Engineer: The target is hydroxymyristoyl-ACP dehydratase from Actinomycetes, possibly one domain of it. Its site comprises a strand edge, a helix and nearby loops.

Target sequence: MFDALERAPHSEPVAGGTRVTVRLPVTRAAAQMVGHYPGFPIMPGVLLLDTVRQAAAAAVGTDLALAGIGRARFTRPLLPGDELHLSLLISPAKDGRVAVRAAATRADGLAAAQLSVTLQEVADA

Starting minibinder: GAEYEFELNLPGFLPTLRQLKAVEQVAHYYQNKKKGWPTFLSEEQNKEAVKELKRLFGKKRAEELIKKIKAVN

Computed backbone of the complex, before any changes:
């Protein structure tokens, strides 16, 4: 299981929801880059999506599941030696659903991904 | 070279990480091949990735997903 966060990410209230930021060295995903792809280790885009879920869950304080991907667009690979900078805008929960828009950049300022997802609060029995 | 995108929004369906990986792999292959860019998977590897996608989503849903993937400009 990939654990993207060591601790709760920095968050702050903004107009329209909560802004969350995460910084993550790409080498934290080294195990998940084995065979993805041979000769070209790249952080899988789905791990970036799961990082968004983990960051949102930590900031909201409840377990969240990925319920839908409105768009996941990847524009540059995240390679060993890169540092991922992730910025989330988390909308207030409505009917147990949380909309998240995320932008991923590398430490050099170049865009790597734009993501729009819907997360679902997970109910405990 | 490394641009791709996908969507996955099936009401009442919570995708697994394995399902998302399958969609990502196929999206990258077809969208980069369409642009004449290198692909990480060979044609044979993509055939196996498509088989896995069909196994995970069922044939009908997998074919619908591939159609959407190929429609991206």
């Amino acid at each position: 299981m990939f654990d993207a966060l060591e601790r709760a990410p920095h968050s702050e209230p903004v107009a329209g929801g909560t802004r969350v930021t995460v910084r993550l060295p790409v080498t934290r995903a080294a195990a998940q880059m084995v065979g993805h792809y041979p000769g070209f280790p790249i952080m899988p885009g789905v791990l970036l999506l799961d990082t968004v879920r983990q960051a949102a869950a930590a900031a909201v304080g409840t377990d969240l599941a990925l319920a839908g991907i409105g768009r996941a667009r990847f524009t540059r690979p995240l390679l060993p030696g890169d540092e991922l900078h992730l910025s989330l805008l988390i909308s207030p929960a409505k009917d147990g659903r949380v909309a998240v828009r995320a932008a991923a950049t590398r430490a050099d300022g170049l865009a790597a991904a734009q993501l729009s997802v819907t997360l679902q609060e997970v109910a405990d029995a | 070279g490394a641009e791709y995108e996908f969507e996955l929004n099936l009401p009442g369906f919570l995708p697994t990480l394995r399902q998302l990986k399958a969609v990502e792999q196929v999206a990258h292959y077809y969208q980069n091949k369409k642009k004449g860019w290198p692909t990480f998977l060979s044609e044979e590897q993509n055939k196996e990735a498509v088989k896995e996608l069909k196994r995970l989503f069922g044939k009908k849903r997998a074919e619908e997903l591939i159609k959407k993937i190929k429609a991206v400009n």

Analyst: All structures and binding effects here are predicted, not measured.

Engineer: Binder N9 grazes target G68 and I69, while binder E24 hydrogen-bonds to the backbone of target G45 and V46. Tell me if N9→M with E24→V compromises binding.

Analyst: Yes, predicted binding is severely compromised. No reliable pose emerges. Valine cannot make glutamate's hydrogen bonds, a plausible cause, though either substitution could contribute.

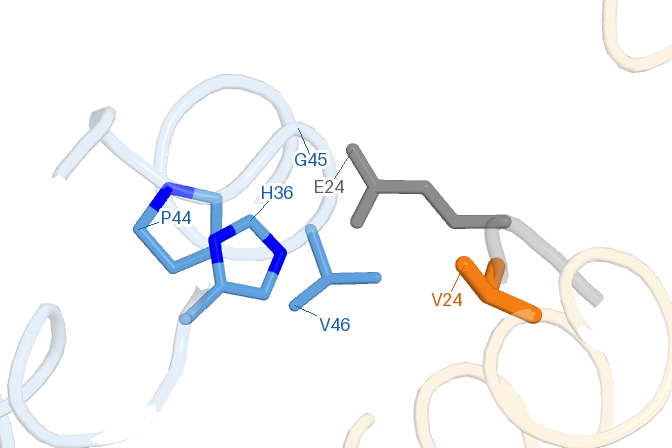
E24→V near target H36, P44, G45 and V46, with the old side chain gray, the new orange and the target blue. These views use one predicted model apiece and draw its polar contacts as dashes; the text follows the consensus of the predictions, so the two can differ.

Engineer: Binder Y4 pairs with target F74, and binder F6 rests against target L49, I69, A72 and F74. With Y4→M and F6→W, does the binder become less sticky?

Analyst: Yes, less sticky in the model. The pose shifts, with methionine against target P77 and tryptophan taking over the backbone pairing with F74. The larger ring may push the strand out of register.

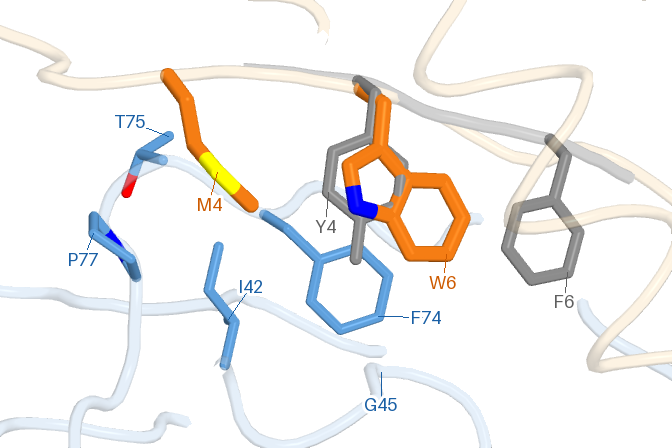
Y4→M and F6→W near target F74 and P77, with the old binder overlaid on the new pose.

Engineer: Would E24→F alone, replacing the glutamate at target G45 and V46, make the binder better?

Analyst: Probably not; it looks worse. The ring touches those residues and target F74, but the hydrogen bonds vanish and binder F6 loses target L49 and I69. Added packing apparently cannot compensate.

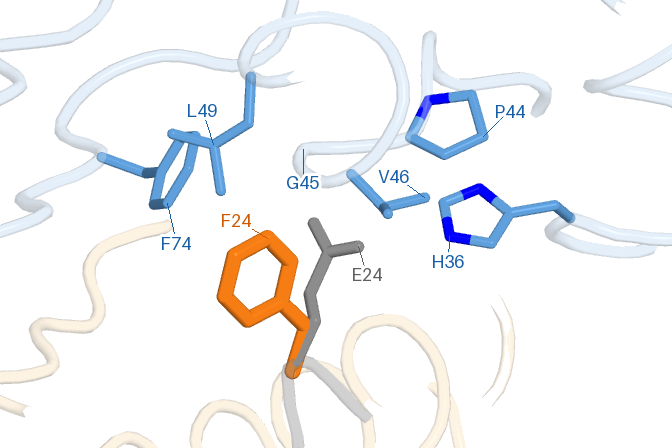
E24→F near target G45, V46 and F74.

Engineer: Binder L17 only brushes target V46. Tell me if L17→S compromises binding.

Analyst: Yes, predicted binding weakens. Serine also brushes V46, but binder E24 stops packing there. Leucine may support the binder's helix better than a small polar residue does.

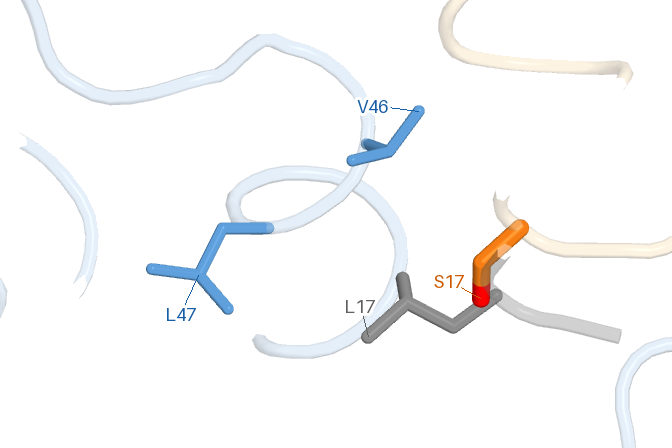
L17→S near target V46 and L47.

Engineer: Binder L8 pairs with the backbone of target I69, and binder L14 touches target A67. Do L8→I and L14→W make it less sticky?

Analyst: Yes, that is the prediction. Isoleucine adds packing against I69 and tryptophan reaches target Q120, but binder F6 loses I69, which may outweigh those gains.

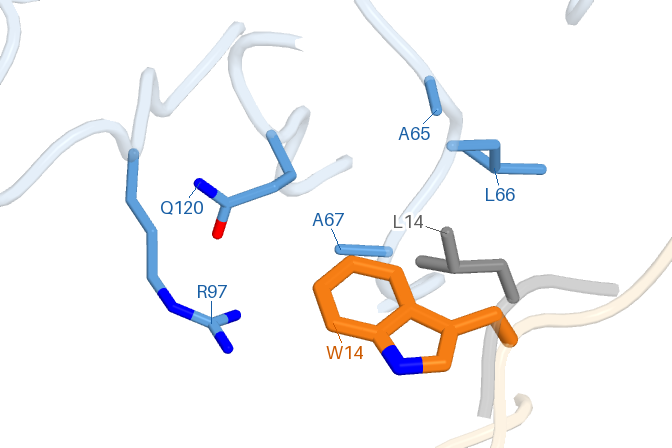
L14→W near target A67 and Q120.

Engineer: Binder K21 touches target V46, and binder F40 meets the target's Y37, F40 and I42. Would K21→A with F40→L make the binder better?

Analyst: Probably, yes, and both substitutions carry forward. Alanine skims V46, leucine keeps target Y37 and F40, and binder E24 gains a hydrogen bond to target H36. Smaller side chains may ease the fit, but neither earns separate credit.

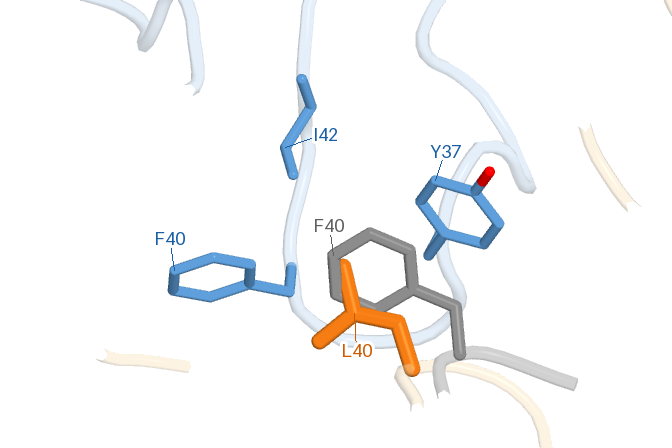
Binder F40→L near target Y37, F40 and I42.

Engineer: In the best design so far, L17 touches target V46 and D50, and binder L41 touches target Y37 and P38. Tell me if L17→D with L41→W compromises binding.

Analyst: Yes, computed binding falls sharply. Aspartate keeps only V46 and tryptophan only Y37. Repulsion between the new aspartate and target D50 is plausible, though tryptophan's bulk may also matter.

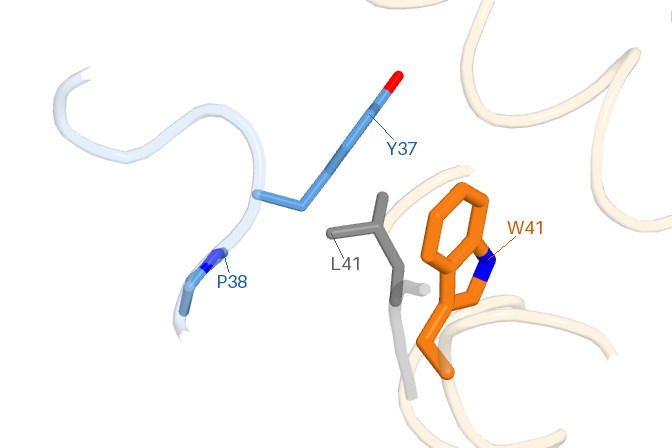
L41→W near target Y37 and P38.

Engineer: L14→K and L17→Y replace the leucines on target A67 and on target V46 and D50, respectively. Does the binder become less sticky?

Analyst: Yes, it is expected to. Lysine leaves A67 and merely grazes target L66, while tyrosine meets target V46 and L47. The leucines probably fit this largely nonpolar surface better.

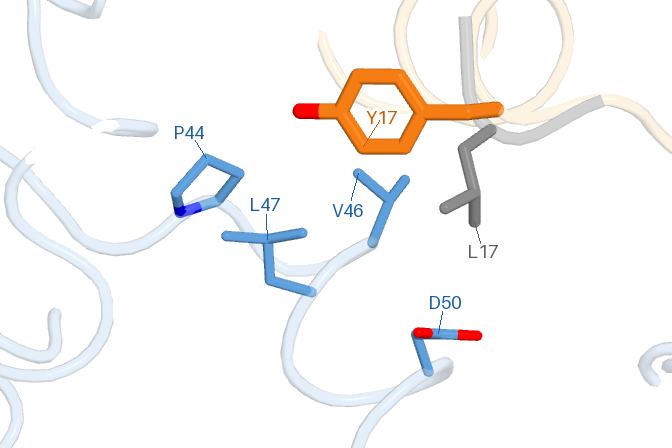
L17→Y near target V46, L47 and D50.

Engineer: Binder Y4 now lies against target I42, R76 and P77, and binder N9 skims target I69 and G70. Would Y4→I with N9→T be better?

Analyst: Probably not; it looks far worse. The variant has no dependable pose, so contacts cannot explain it. Losing the aromatic ring is one possible cause.

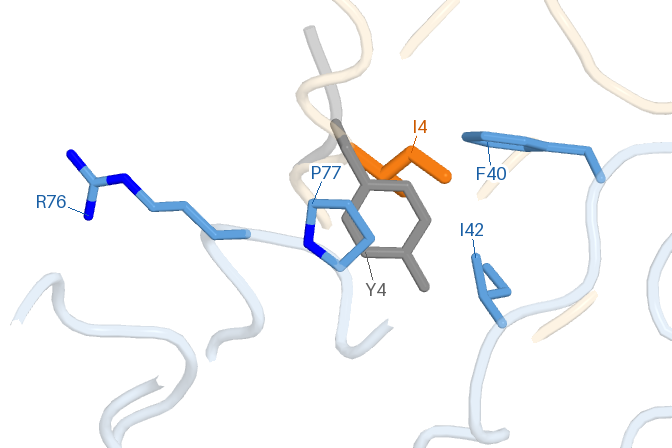
Y4→I near target I42, R76 and P77.

Engineer: Binder F13 hardly reaches target A67 and G68. Tell me if F13→L compromises binding.

Analyst: Yes, modelled binding is compromised. Leucine still grazes A67. Binder E24 loses its bond to target H36 while packing grows elsewhere, so the contacts give no clear explanation.

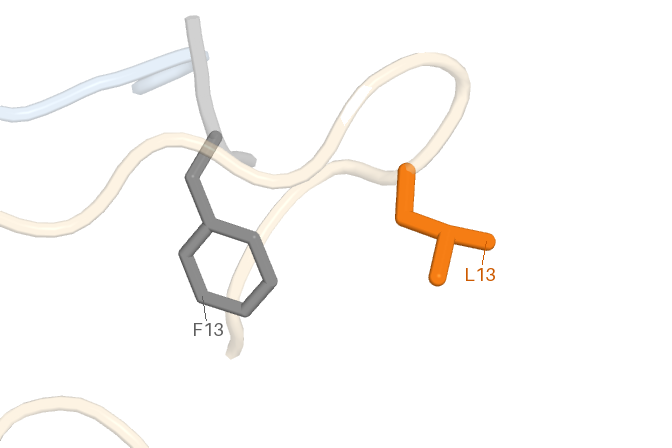
F13→L, with the old binder overlaid on the new pose and no target residue close enough to draw.

Engineer: Binder L10 meets target I69 through both packing and a backbone hydrogen bond. With L10→F, does the binder become less sticky?

Analyst: Yes, less sticky by prediction. The backbone bond survives, but binder L8 takes over the packing against I69. The rigid ring probably fits less well than leucine.

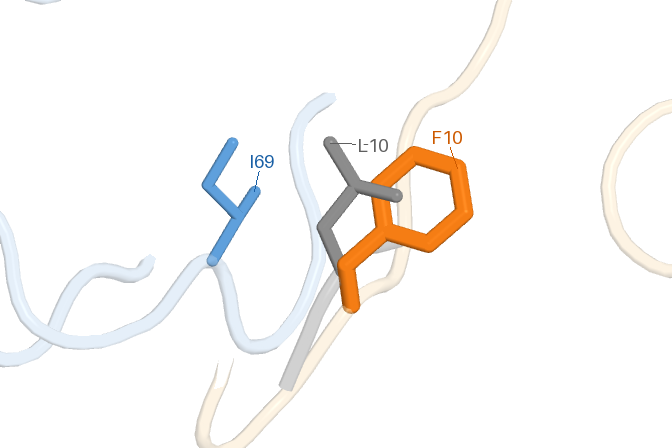
L10→F beside target I69.

Engineer: Binder E24 currently bonds to target H36 and the backbone of target G45 and V46. Would E24→D make the binder better?

Analyst: Probably not; it looks much worse. Aspartate keeps those bonds and adds others to target Y37, but loses packing against target P44 and G45. Its shorter reach may force a poorer fit despite the identical charge.

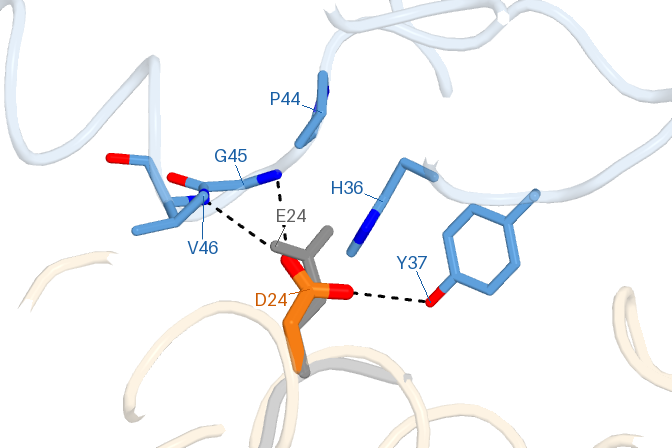
E24→D near target H36, Y37, G45 and V46.

Engineer: Binder A2 has no lasting contact with the target. Tell me if A2→Y compromises binding.

Analyst: It doesn't; it strengthens predicted binding and is kept. Tyrosine lies against target R76 and P77, and binder F6 and L8 gain packing on target I69, although binder E24 loses target H36. A ring against proline likely steadies this end of the strand.

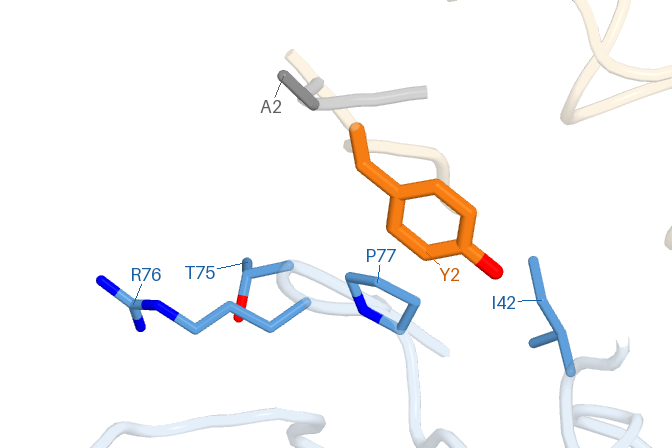
A2→Y near target R76 and P77, with the old binder overlaid on the new pose.

Engineer: Binder L8 now pairs and packs with target I69, while binder E24 still bonds to target G45 and V46. Do L8→I and E24→H make it less sticky?

Analyst: Yes, far less sticky in the model. Isoleucine retains only the backbone bond, and histidine touches target G45, V46 and F74 without hydrogen bonding. It probably cannot replace a carboxylate at the start of the target's helix, where backbone NH groups need partners.

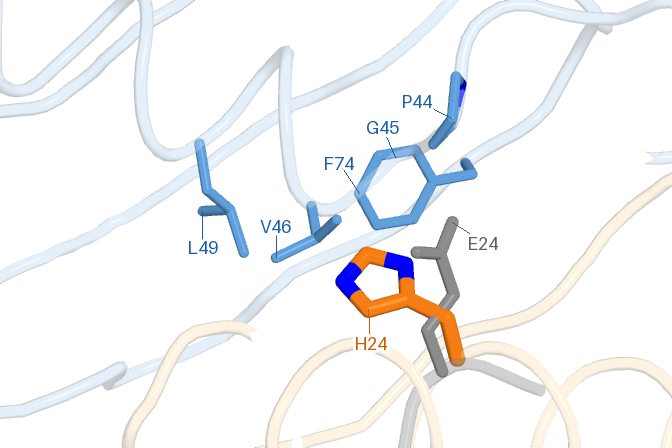
E24→H near target G45, V46 and F74.

Engineer: Starting from those same contacts, would L8→E with E24→F be better?

Analyst: Probably not; it looks far worse. The backbone bond from binder position 8 moves to target G70. The new ring reaches target L49 and A72, both of which binder F6 loses, suggesting that the rings compete for one patch.

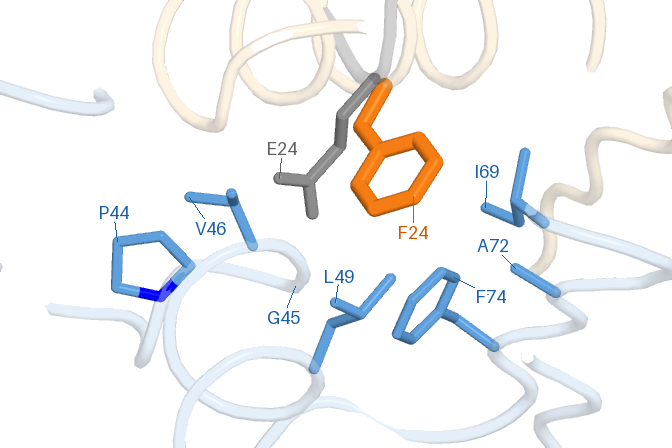
E24→F near target V46, L49, A72 and F74.

Engineer: Binder L20 sits against target V46 and I69, and binder N32 makes no consistent contact. Tell me if L20→I with N32→S compromises binding.

Analyst: It doesn't; predicted binding strengthens, making this the best design so far. Isoleucine keeps both contacts and adds target L66, while serine stays off the interface. A snugger hydrophobic fit is plausible, though a contribution from serine cannot be excluded.

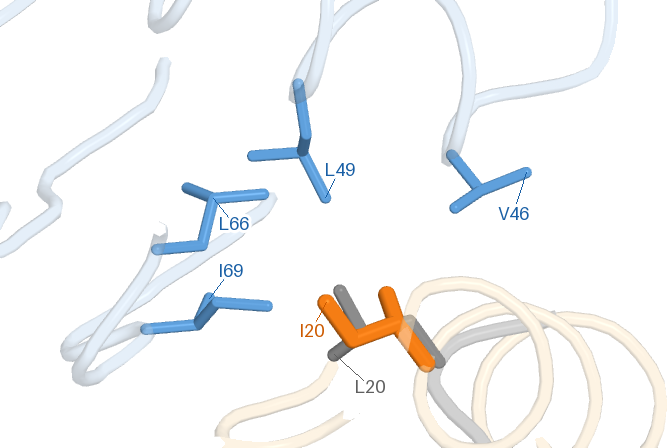
L20→I near target V46, L66 and I69.

Engineer: Binder Y2 covers target I42, R76 and P77, and binder I20 touches target V46, L66 and I69. With Y2→A and I20→L, does it become less sticky?

Analyst: Yes, computed binding weakens. Alanine loses contact, leucine trades L66 for target L49, and the pose shifts, breaking binder Y4's backbone bond with target F74. The replaced residues may together help keep the strand aligned.

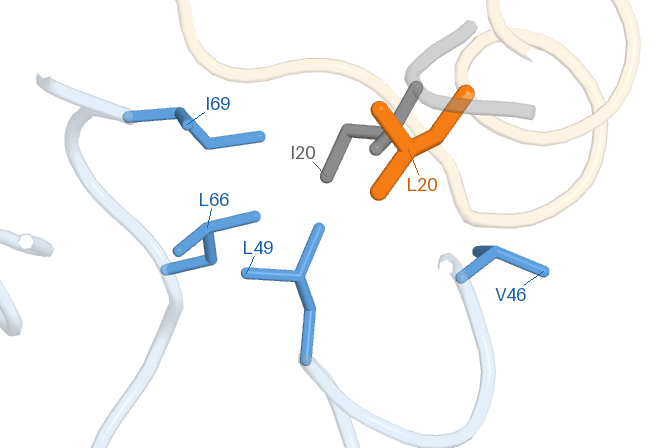
I20→L near target V46, L49, L66 and I69.

Engineer: Binder Y2 has those same contacts, and binder A21 touches target V46. Would Y2→F with A21→K make the binder better?

Analyst: Probably not; it looks about the same, so neither is kept. Phenylalanine retains tyrosine's contacts and adds target F74, and lysine still touches V46. The hydroxyl seems dispensable and position 21 tolerant, unless opposing effects cancel.

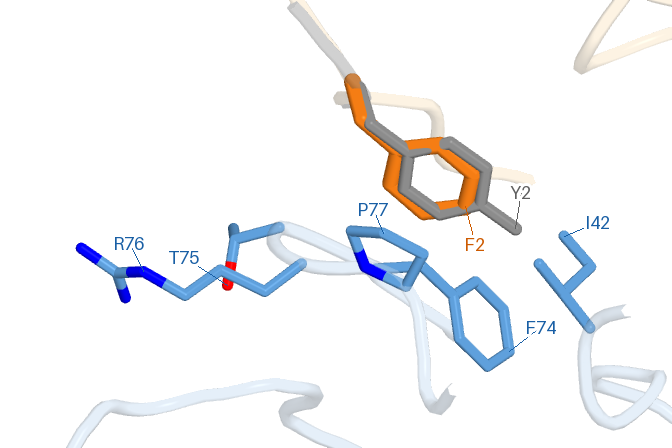
Y2→F near target I42, F74, R76 and P77.

Engineer: Which design ranks best overall?

Analyst: The one carrying A2→Y, L20→I, K21→A, N32→S and F40→L. It is predicted to bind far better than the start, with a confidently modelled interface.

Final sequence: GYEYEFELNLPGFLPTLRQIAAVEQVAHYYQSKKKGWPTLLSEEQNKEAVKELKRLFGKKRAEELIKKIKAVN

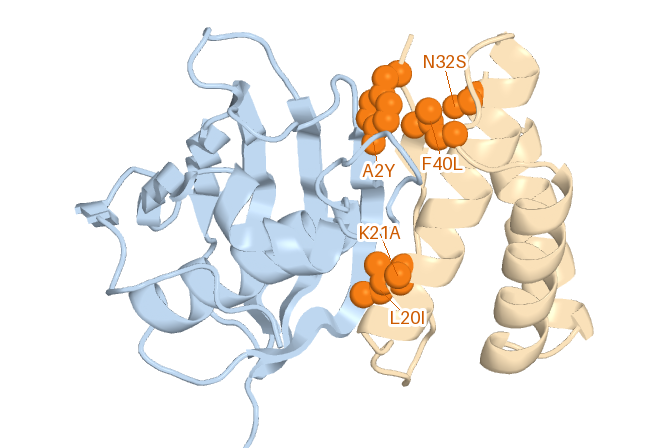
The final complex, with the target pale blue, the binder pale orange and the substituted side chains as orange spheres.

Engineer: What does this target want from a binder?

Analyst: The predictions favor backbone pairing along target I69, A72 and F74, with binder F6 on the adjacent hydrophobic patch and binder E3 and E5 forming salt bridges to target R73 and R71. They also favor glutamate at binder position 24, bonding to the backbone of target G45 and V46; every variant replacing it ranks lower, even with aspartate.

Elsewhere on the binder, they favor an aromatic ring at position 2 against target P77, leucine at 10 and 17, and phenylalanine at 13. Evidence from paired substitutions also supports tyrosine at 4, isoleucine at 20 and leucines at 8, 14, 40 and 41. They argue against an acid near target D50 and against larger rings at binder positions 6, 10, 14, 17 or 41, where added bulk does not appear to improve the fit.